Design review of a nanobody against the RCK C-terminal domain of STH2172

The target was the RCK C-terminal domain of STH2172, an uncharacterized transporter from Symbiobacterium thermophilum. Its modelled binding site covered several strands and their adjoining loops.

Target sequence: RTLKDVPGVSPEITCWTLRVCRPKAFGRTVRDLVAEHRLQVVFGRIRRGDHADVVSWETHLEEGDLVTAVGPVEELERAAQVIGC

Starting nanobody: EVQLLESGGGLVQPGGSLRLSCAASGFTSDYYYSSWVRQAPGKGPEWVSGILSDGSYIYYADSVKGRFTISRDNSKNTLYLQMNSLRAEDTAVYYCARFDLSNVERPSEYRGQGTLVTVSS

Structure prediction before any mutation:
Amino acid sequence: RTLKDVPGVSPEITCWTLRVCRPKAFGRTVRDLVAEHRLQVVFGRIRRGDHADVVSWETHLEEGDLVTAVGPVEELERAAQVIGC
Amino acid sequence: EVQLLESGGGLVQPGGSLRLSCAASGFTSDYYYSSWVRQAPGKGPEWVSGILSDGSYIYYADSVKGRFTISRDNSKNTLYLQMNSLRAEDTAVYYCARFDLSNVERPSEYRGQGTLVTVSS
Repeated sequence: RTLKDVPGVSPEITCWTLRVCRPKAFGRTVRDLVAEHRLQVVFGRIRRGDHADVVSWETHLEEGDLVTAVGPVEELERAAQVIGC
Repeated sequence: EVQLLESGGGLVQPGGSLRLSCAASGFTSDYYYSSWVRQAPGKGPEWVSGILSDGSYIYYADSVKGRFTISRDNSKNTLYLQMNSLRAEDTAVYYCARFDLSNVERPSEYRGQGTLVTVSS
């Protein structure tokens, strides 16, 4: 069991894995993208090929990276429009 | 089986304080994001605060900044929310949530049953 539906409870905060596929994100740092777009998500781990690492403010996003993000669904949708698919 | 159990809720007067706890059992990942979510009567859920398992990436909603403090004790597998200067609008059921981030392709979420906080004169 990872989540239960009960009256009055909504899974509005969740975690998505985003693949970096938007050219405007390529080569940008997490710091700059979060600040520019005012994203209210927390990035977790990034995977590039066989290597995975913890995301930091200085992490650069590149085409094909997989990155986890936690936040409200609306903010995750906004992050996907900026970064990926 | 992973279980999250919230405690510490109750009835308090405006301006008062409460400390919420969330004890996790059966959870073994060392890379996870913990958060508090609240849902007031008749409203949608609101992300209140969060913290990464290493203590970084601390988040507070604007409505609680300066009044609430999130913390954790990894040796007790427990998350805390210190709530000060409580207001009537803080009345809600408070849930803890934990997102296991150790697998980038298949993260998983766990959520407790909630603890009620009522702020009333």

All structures were computer models, and all effects on binding were predicted from them rather than measured. Residues are numbered sequentially along each chain, with no antibody scheme. Each variant was built on and compared with the reference, the best design at that point. The first reference was the starting nanobody, which could not be placed reliably on the target.

The binder was first changed by L52N+Y57L+E109D, and a large gain in predicted binding followed. A defined pose emerged. In CDR2, Asn52 hydrogen-bonded to the backbone of target Val55, which a leucine side chain cannot do, and Leu57 lay against target Val42, Phe43, Val55, Ser56 and Trp57. Asp109 in CDR3 made no lasting contact, so the CDR2 pair seemed the likelier cause, though neither edit was isolated. This variant became the reference.

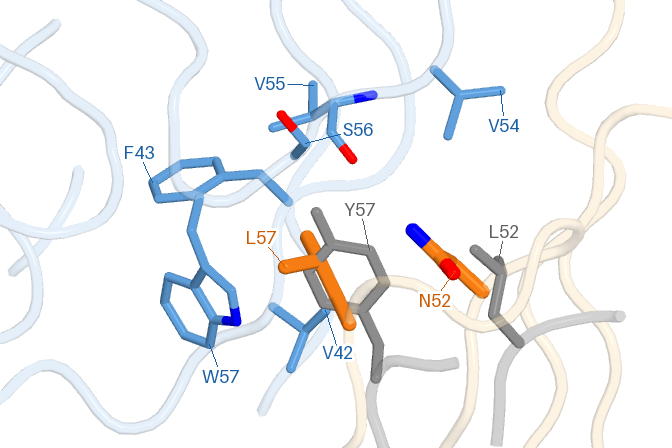
Y57L and L52N beside target Val42, Phe43, Val55 and Trp57, with old side chains gray, new ones orange and target residues blue. Throughout, dashed lines are the polar contacts of just the one model drawn; the text counts only contacts that most of the models share.

With P107K, the binder's affinity was expected to fall steeply. Pro107 in CDR3 had rested on target Cys15, and the variant had no dependable pose. A flexible, charged lysine probably suited this nonpolar contact poorly, and the loop may have needed proline's rigidity.

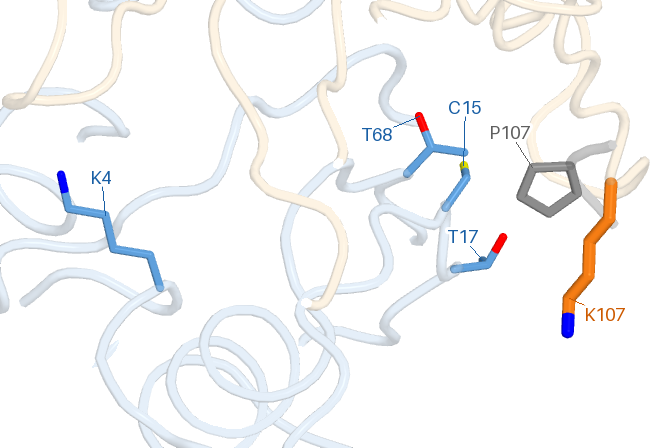
P107K near target Lys4, Cys15, Thr17 and Thr68.

Against the reference, Y31F+S56D+F99W was predicted to give a far poorer binder. Tyr31 in CDR1 had touched target Arg45 and Val54, Ser56 in CDR2 had grazed the target's Val55 to Trp57 loop, and Phe99 in CDR3 had covered target Ile13, Thr14, Cys15 and Val70. No reliable pose remained. Tryptophan may have crowded that last patch, but the edits could not be separated.

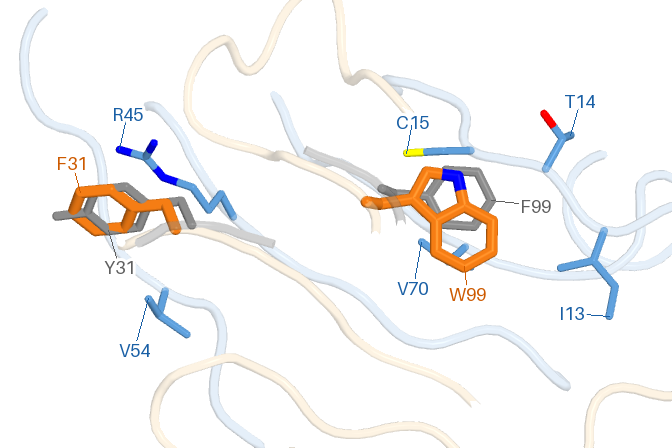
F99W and Y31F with target Ile13, Cys15, Arg45, Val54 and Val70.

Computed binding after N52L+L57Y+R106K was greatly reduced. Restoring the original CDR2 residues removed the asparagine that bonded to target Val55 and the leucine beside target Phe43, and the pose became uncertain again. Arg106 in CDR3 had held no stable contact, which pointed once more to the CDR2 pair.

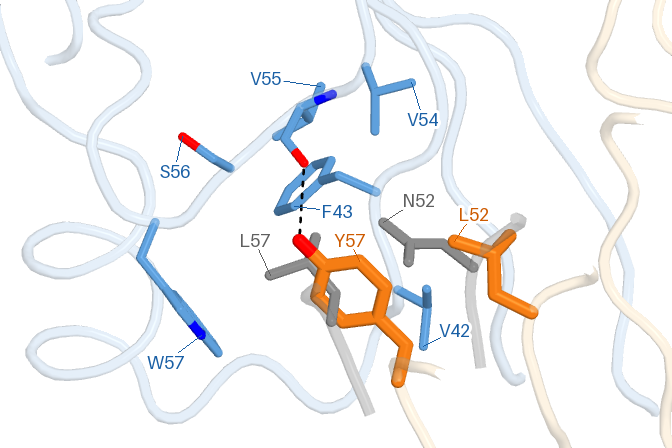
L57Y and N52L with target Val42, Phe43, Val55 and Trp57.

Changing the binder by Y33A+N52L+L57Q brought a severe predicted impairment, with no trustworthy pose. Alanine removed the CDR1 ring that had met target Val42 and Val70, Leu52 could not keep the bond to target Val55, and Gln57 offered a polar amide to a largely hydrophobic patch. Any of these could have contributed.

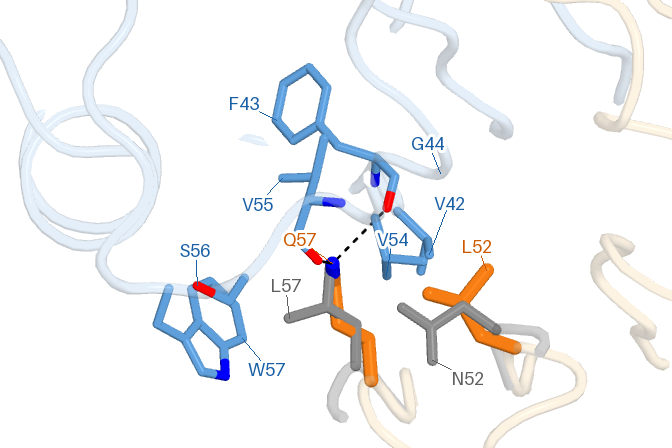
L57Q and N52L with target Val42, Phe43, Gly44, Val55 and Trp57.

When the binder carried L57E+S102D+N103D, its modelled affinity dropped sharply, and it could no longer be placed with confidence. In CDR3, the backbone of Ser102 had bonded to target Arg45, while Asn103 had no regular partner. Burying glutamate near target Val42, Phe43 and Trp57 would be costly, making L57E a plausible cause.

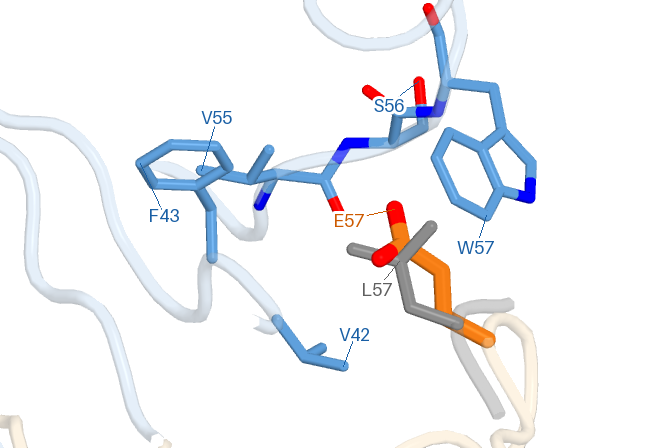
L57E, laid onto the earlier design's pose, with target Val42, Phe43, Val55 and Trp57.

Relative to the reference, Y33F+L57Y+R106K was predicted to leave a much weaker binder. Phe33 kept the contacts with target Val42 and Val70, and Lys106 stayed unengaged. Tyr57, however, reached only target Val42 and Trp57. The pose shifted, and framework Trp47 lost target Val42 and Val70. The larger ring at position 57 may have displaced the binder, and a new salt bridge from binder Asp30 to target Arg45 did not compensate.

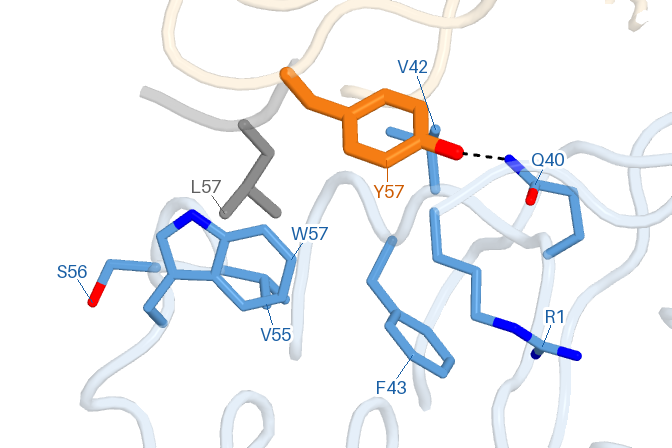
L57Y with target Gln40, Val42, Phe43, Val55 and Trp57.

Predicted binding after N52R was much reduced. Arg52 kept the bond to the backbone of target Val55 and added bonds to the backbone at Phe43 and Gly44. Yet binder Leu57 lost target Val55, and binder Leu101 lost target Gly44. The long side chain seemed to gain its hydrogen bonds at the expense of neighbouring packing.

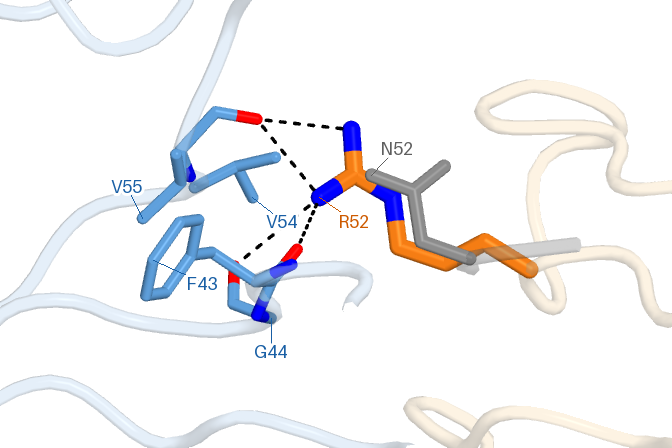
N52R with target Phe43, Gly44, Val54 and Val55.

The binder was next changed by Y33I+L101I+N103D, and predicted binding improved. Ile33 retained target Val42 and Val70 and also reached Gly44. Ile101 in CDR3 kept leucine's packing against target Gly44, Arg45 and Thr68, though its backbone bond to Arg45 disappeared. Asp103 stayed unengaged, while binder Val104 gained target Thr68. Compact, branched side chains may have fitted these strands more closely, but no edit was tested alone. This variant became the reference.

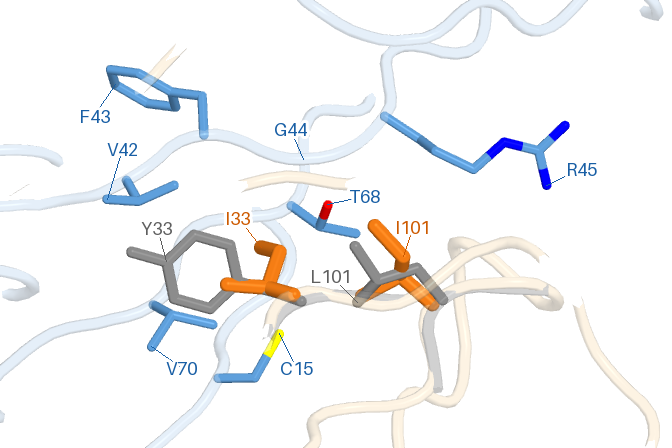
Y33I and L101I with target Val42, Gly44, Arg45, Thr68 and Val70.

With I58V, affinity was expected to hold about steady. Both residues at this CDR2 position only brushed target Val42, so losing a methyl group probably mattered little. The edit was not carried forward.

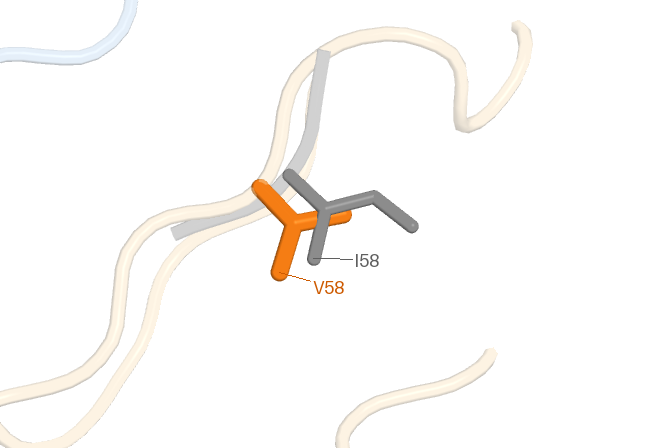
I58V, with no target residue close enough to be drawn.

Against the reference, Y59L+I101P+P107A was predicted to make a far poorer binder. Leu59 in CDR2 extended its contact from target Gln40 to Val41 and Val42, but framework Trp47 lost target Val41, Val42 and Val70. Pro101 gave up target Gly44, and Ala107 scarcely reached target Cys15. The scattered losses in packing probably outweighed the gains.

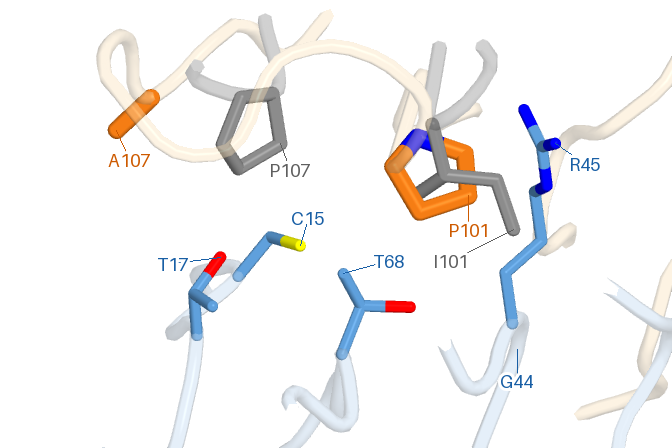
I101P and P107A with target Cys15, Gly44, Arg45 and Thr68.

Modelled binding after I33Y+L57Y+I101L was sharply lower. Positions 33 and 101 resumed their earlier contacts, while Tyr57 lost leucine's hold on target Phe43, Val55 and Ser56. Hydrogen bonds from binder Asn52 to target Val55 and from binder Ser56 to target Trp57 also vanished. Tyrosine again appeared to unseat CDR2, although the other reversions may have added to the loss.

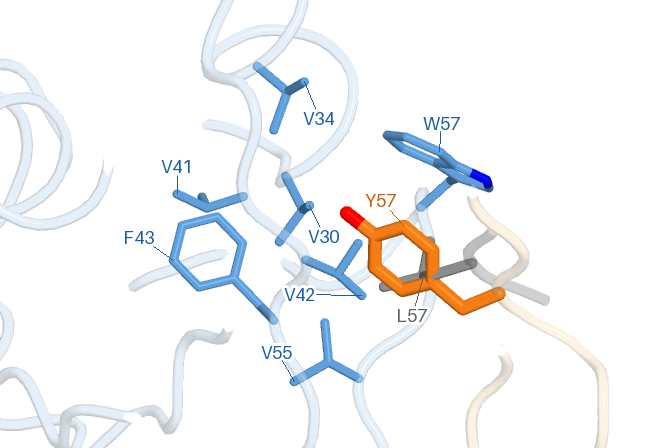
L57Y with target Val41, Val42, Phe43, Val55 and Trp57.

Changing the binder by D54F led to a large predicted impairment. Asp54 in CDR2 had hardly touched target Val54, whereas Phe54 packed against it. The contacts did not explain the result.

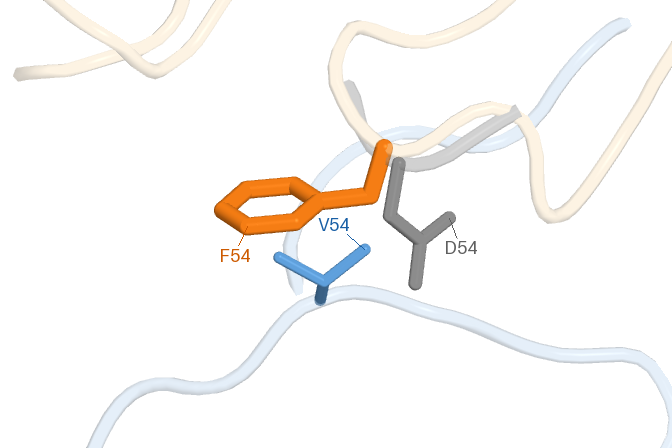
D54F beside target Val54.

When the binder carried S56T+S102G+V104Y, its computed affinity fell. All three positions kept their backbone hydrogen bonds. In CDR3, Tyr104 gained packing against target Thr17 but lost valine's contacts with Arg45 and Thr68. Neighbouring Glu105 lost its salt bridge to target Arg47 and its contact with Leu66, suggesting that the bulky ring disturbed this part of the loop.

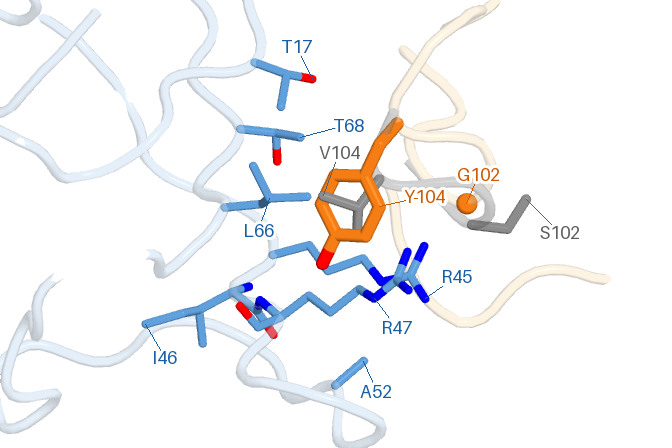
V104Y and S102G with target Thr17, Arg45, Arg47, Leu66 and Thr68.

Compared with the reference, S102D was predicted to give a better binder. Asp102 kept the backbone bond to target Arg45, and binder Asn52 gained packing and a hydrogen bond at target Gly44. A negative charge near the arginine may have helped, although no salt bridge appeared. The result also strengthened the case against L57E in the earlier combination. This variant became the reference.

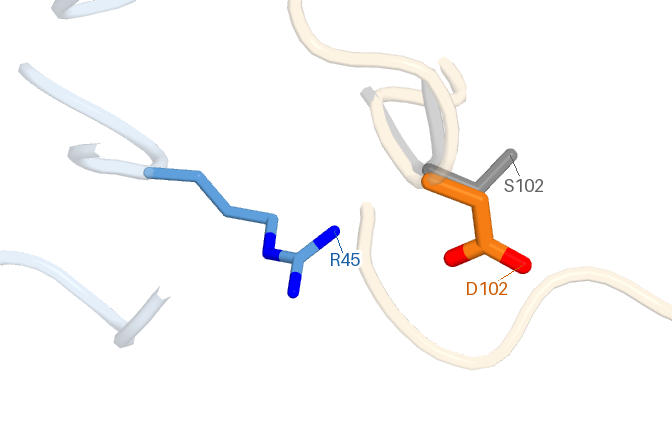
S102D beside target Arg45.

Predicted binding after N52V was greatly reduced. Asn52 had bonded to the backbone of target Phe43, Gly44 and Val55, whereas valine only skimmed target Val42. Binder Ile33 lost target Gly44, and binder Ser56 lost its bond to target Trp57. Asp102 now formed a salt bridge with target Arg45, apparently too little to replace the amide's bonds.

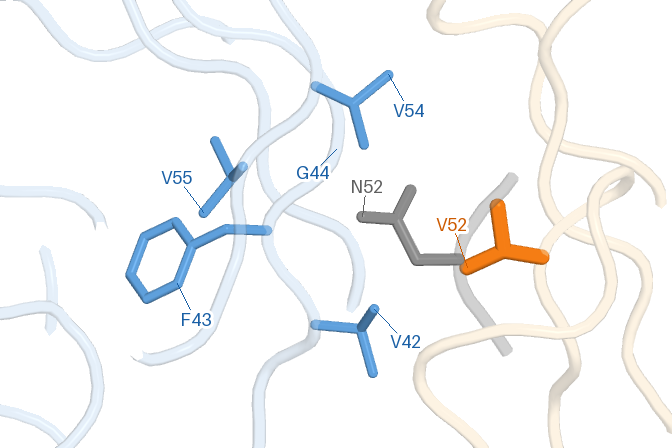
N52V with target Val42, Phe43, Gly44 and Val55.

The best design overall was the starting nanobody with Y33I+L52N+Y57L+L101I+S102D+N103D+E109D. It had a confidently modelled interface and was predicted to bind far better than the start.

Final sequence: EVQLLESGGGLVQPGGSLRLSCAASGFTSDYYISSWVRQAPGKGPEWVSGINSDGSLIYYADSVKGRFTISRDNSKNTLYLQMNSLRAEDTAVYYCARFDIDDVERPSDYRGQGTLVTVSS

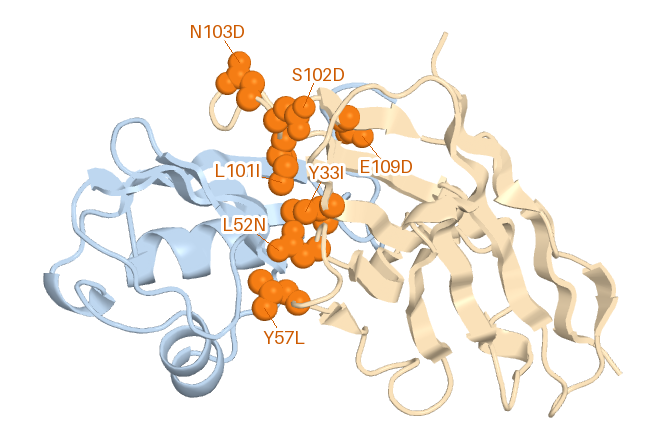
The final complex, with the target pale blue, the binder pale orange and side chains that differ from the start as orange spheres.

The predictions favored a small polar side chain at binder position 52, where asparagine bonded to the target backbone, and leucine at 57, against target Phe43 and Trp57. They also favored Ile33 and Ile101, introduced together, around target Gly44. Binder Trp47 and Phe99 provided aromatic cover for target Ile13 and Val70, and Pro107 met target Cys15. Near target Arg45 and Arg47, the preferred CDR3 had compact Val104 flanked by acidic Asp102 and Glu105.

The predictions argued against arginine or hydrophobic residues at binder position 52, phenylalanine at 54 and lysine at 107. On the weaker evidence of combined edits, they also disfavored tyrosine, glutamine or glutamate at 57 and extra bulk at 99 or 104. Overall, they favored keeping the surrounding packing intact over adding contacts at any one position.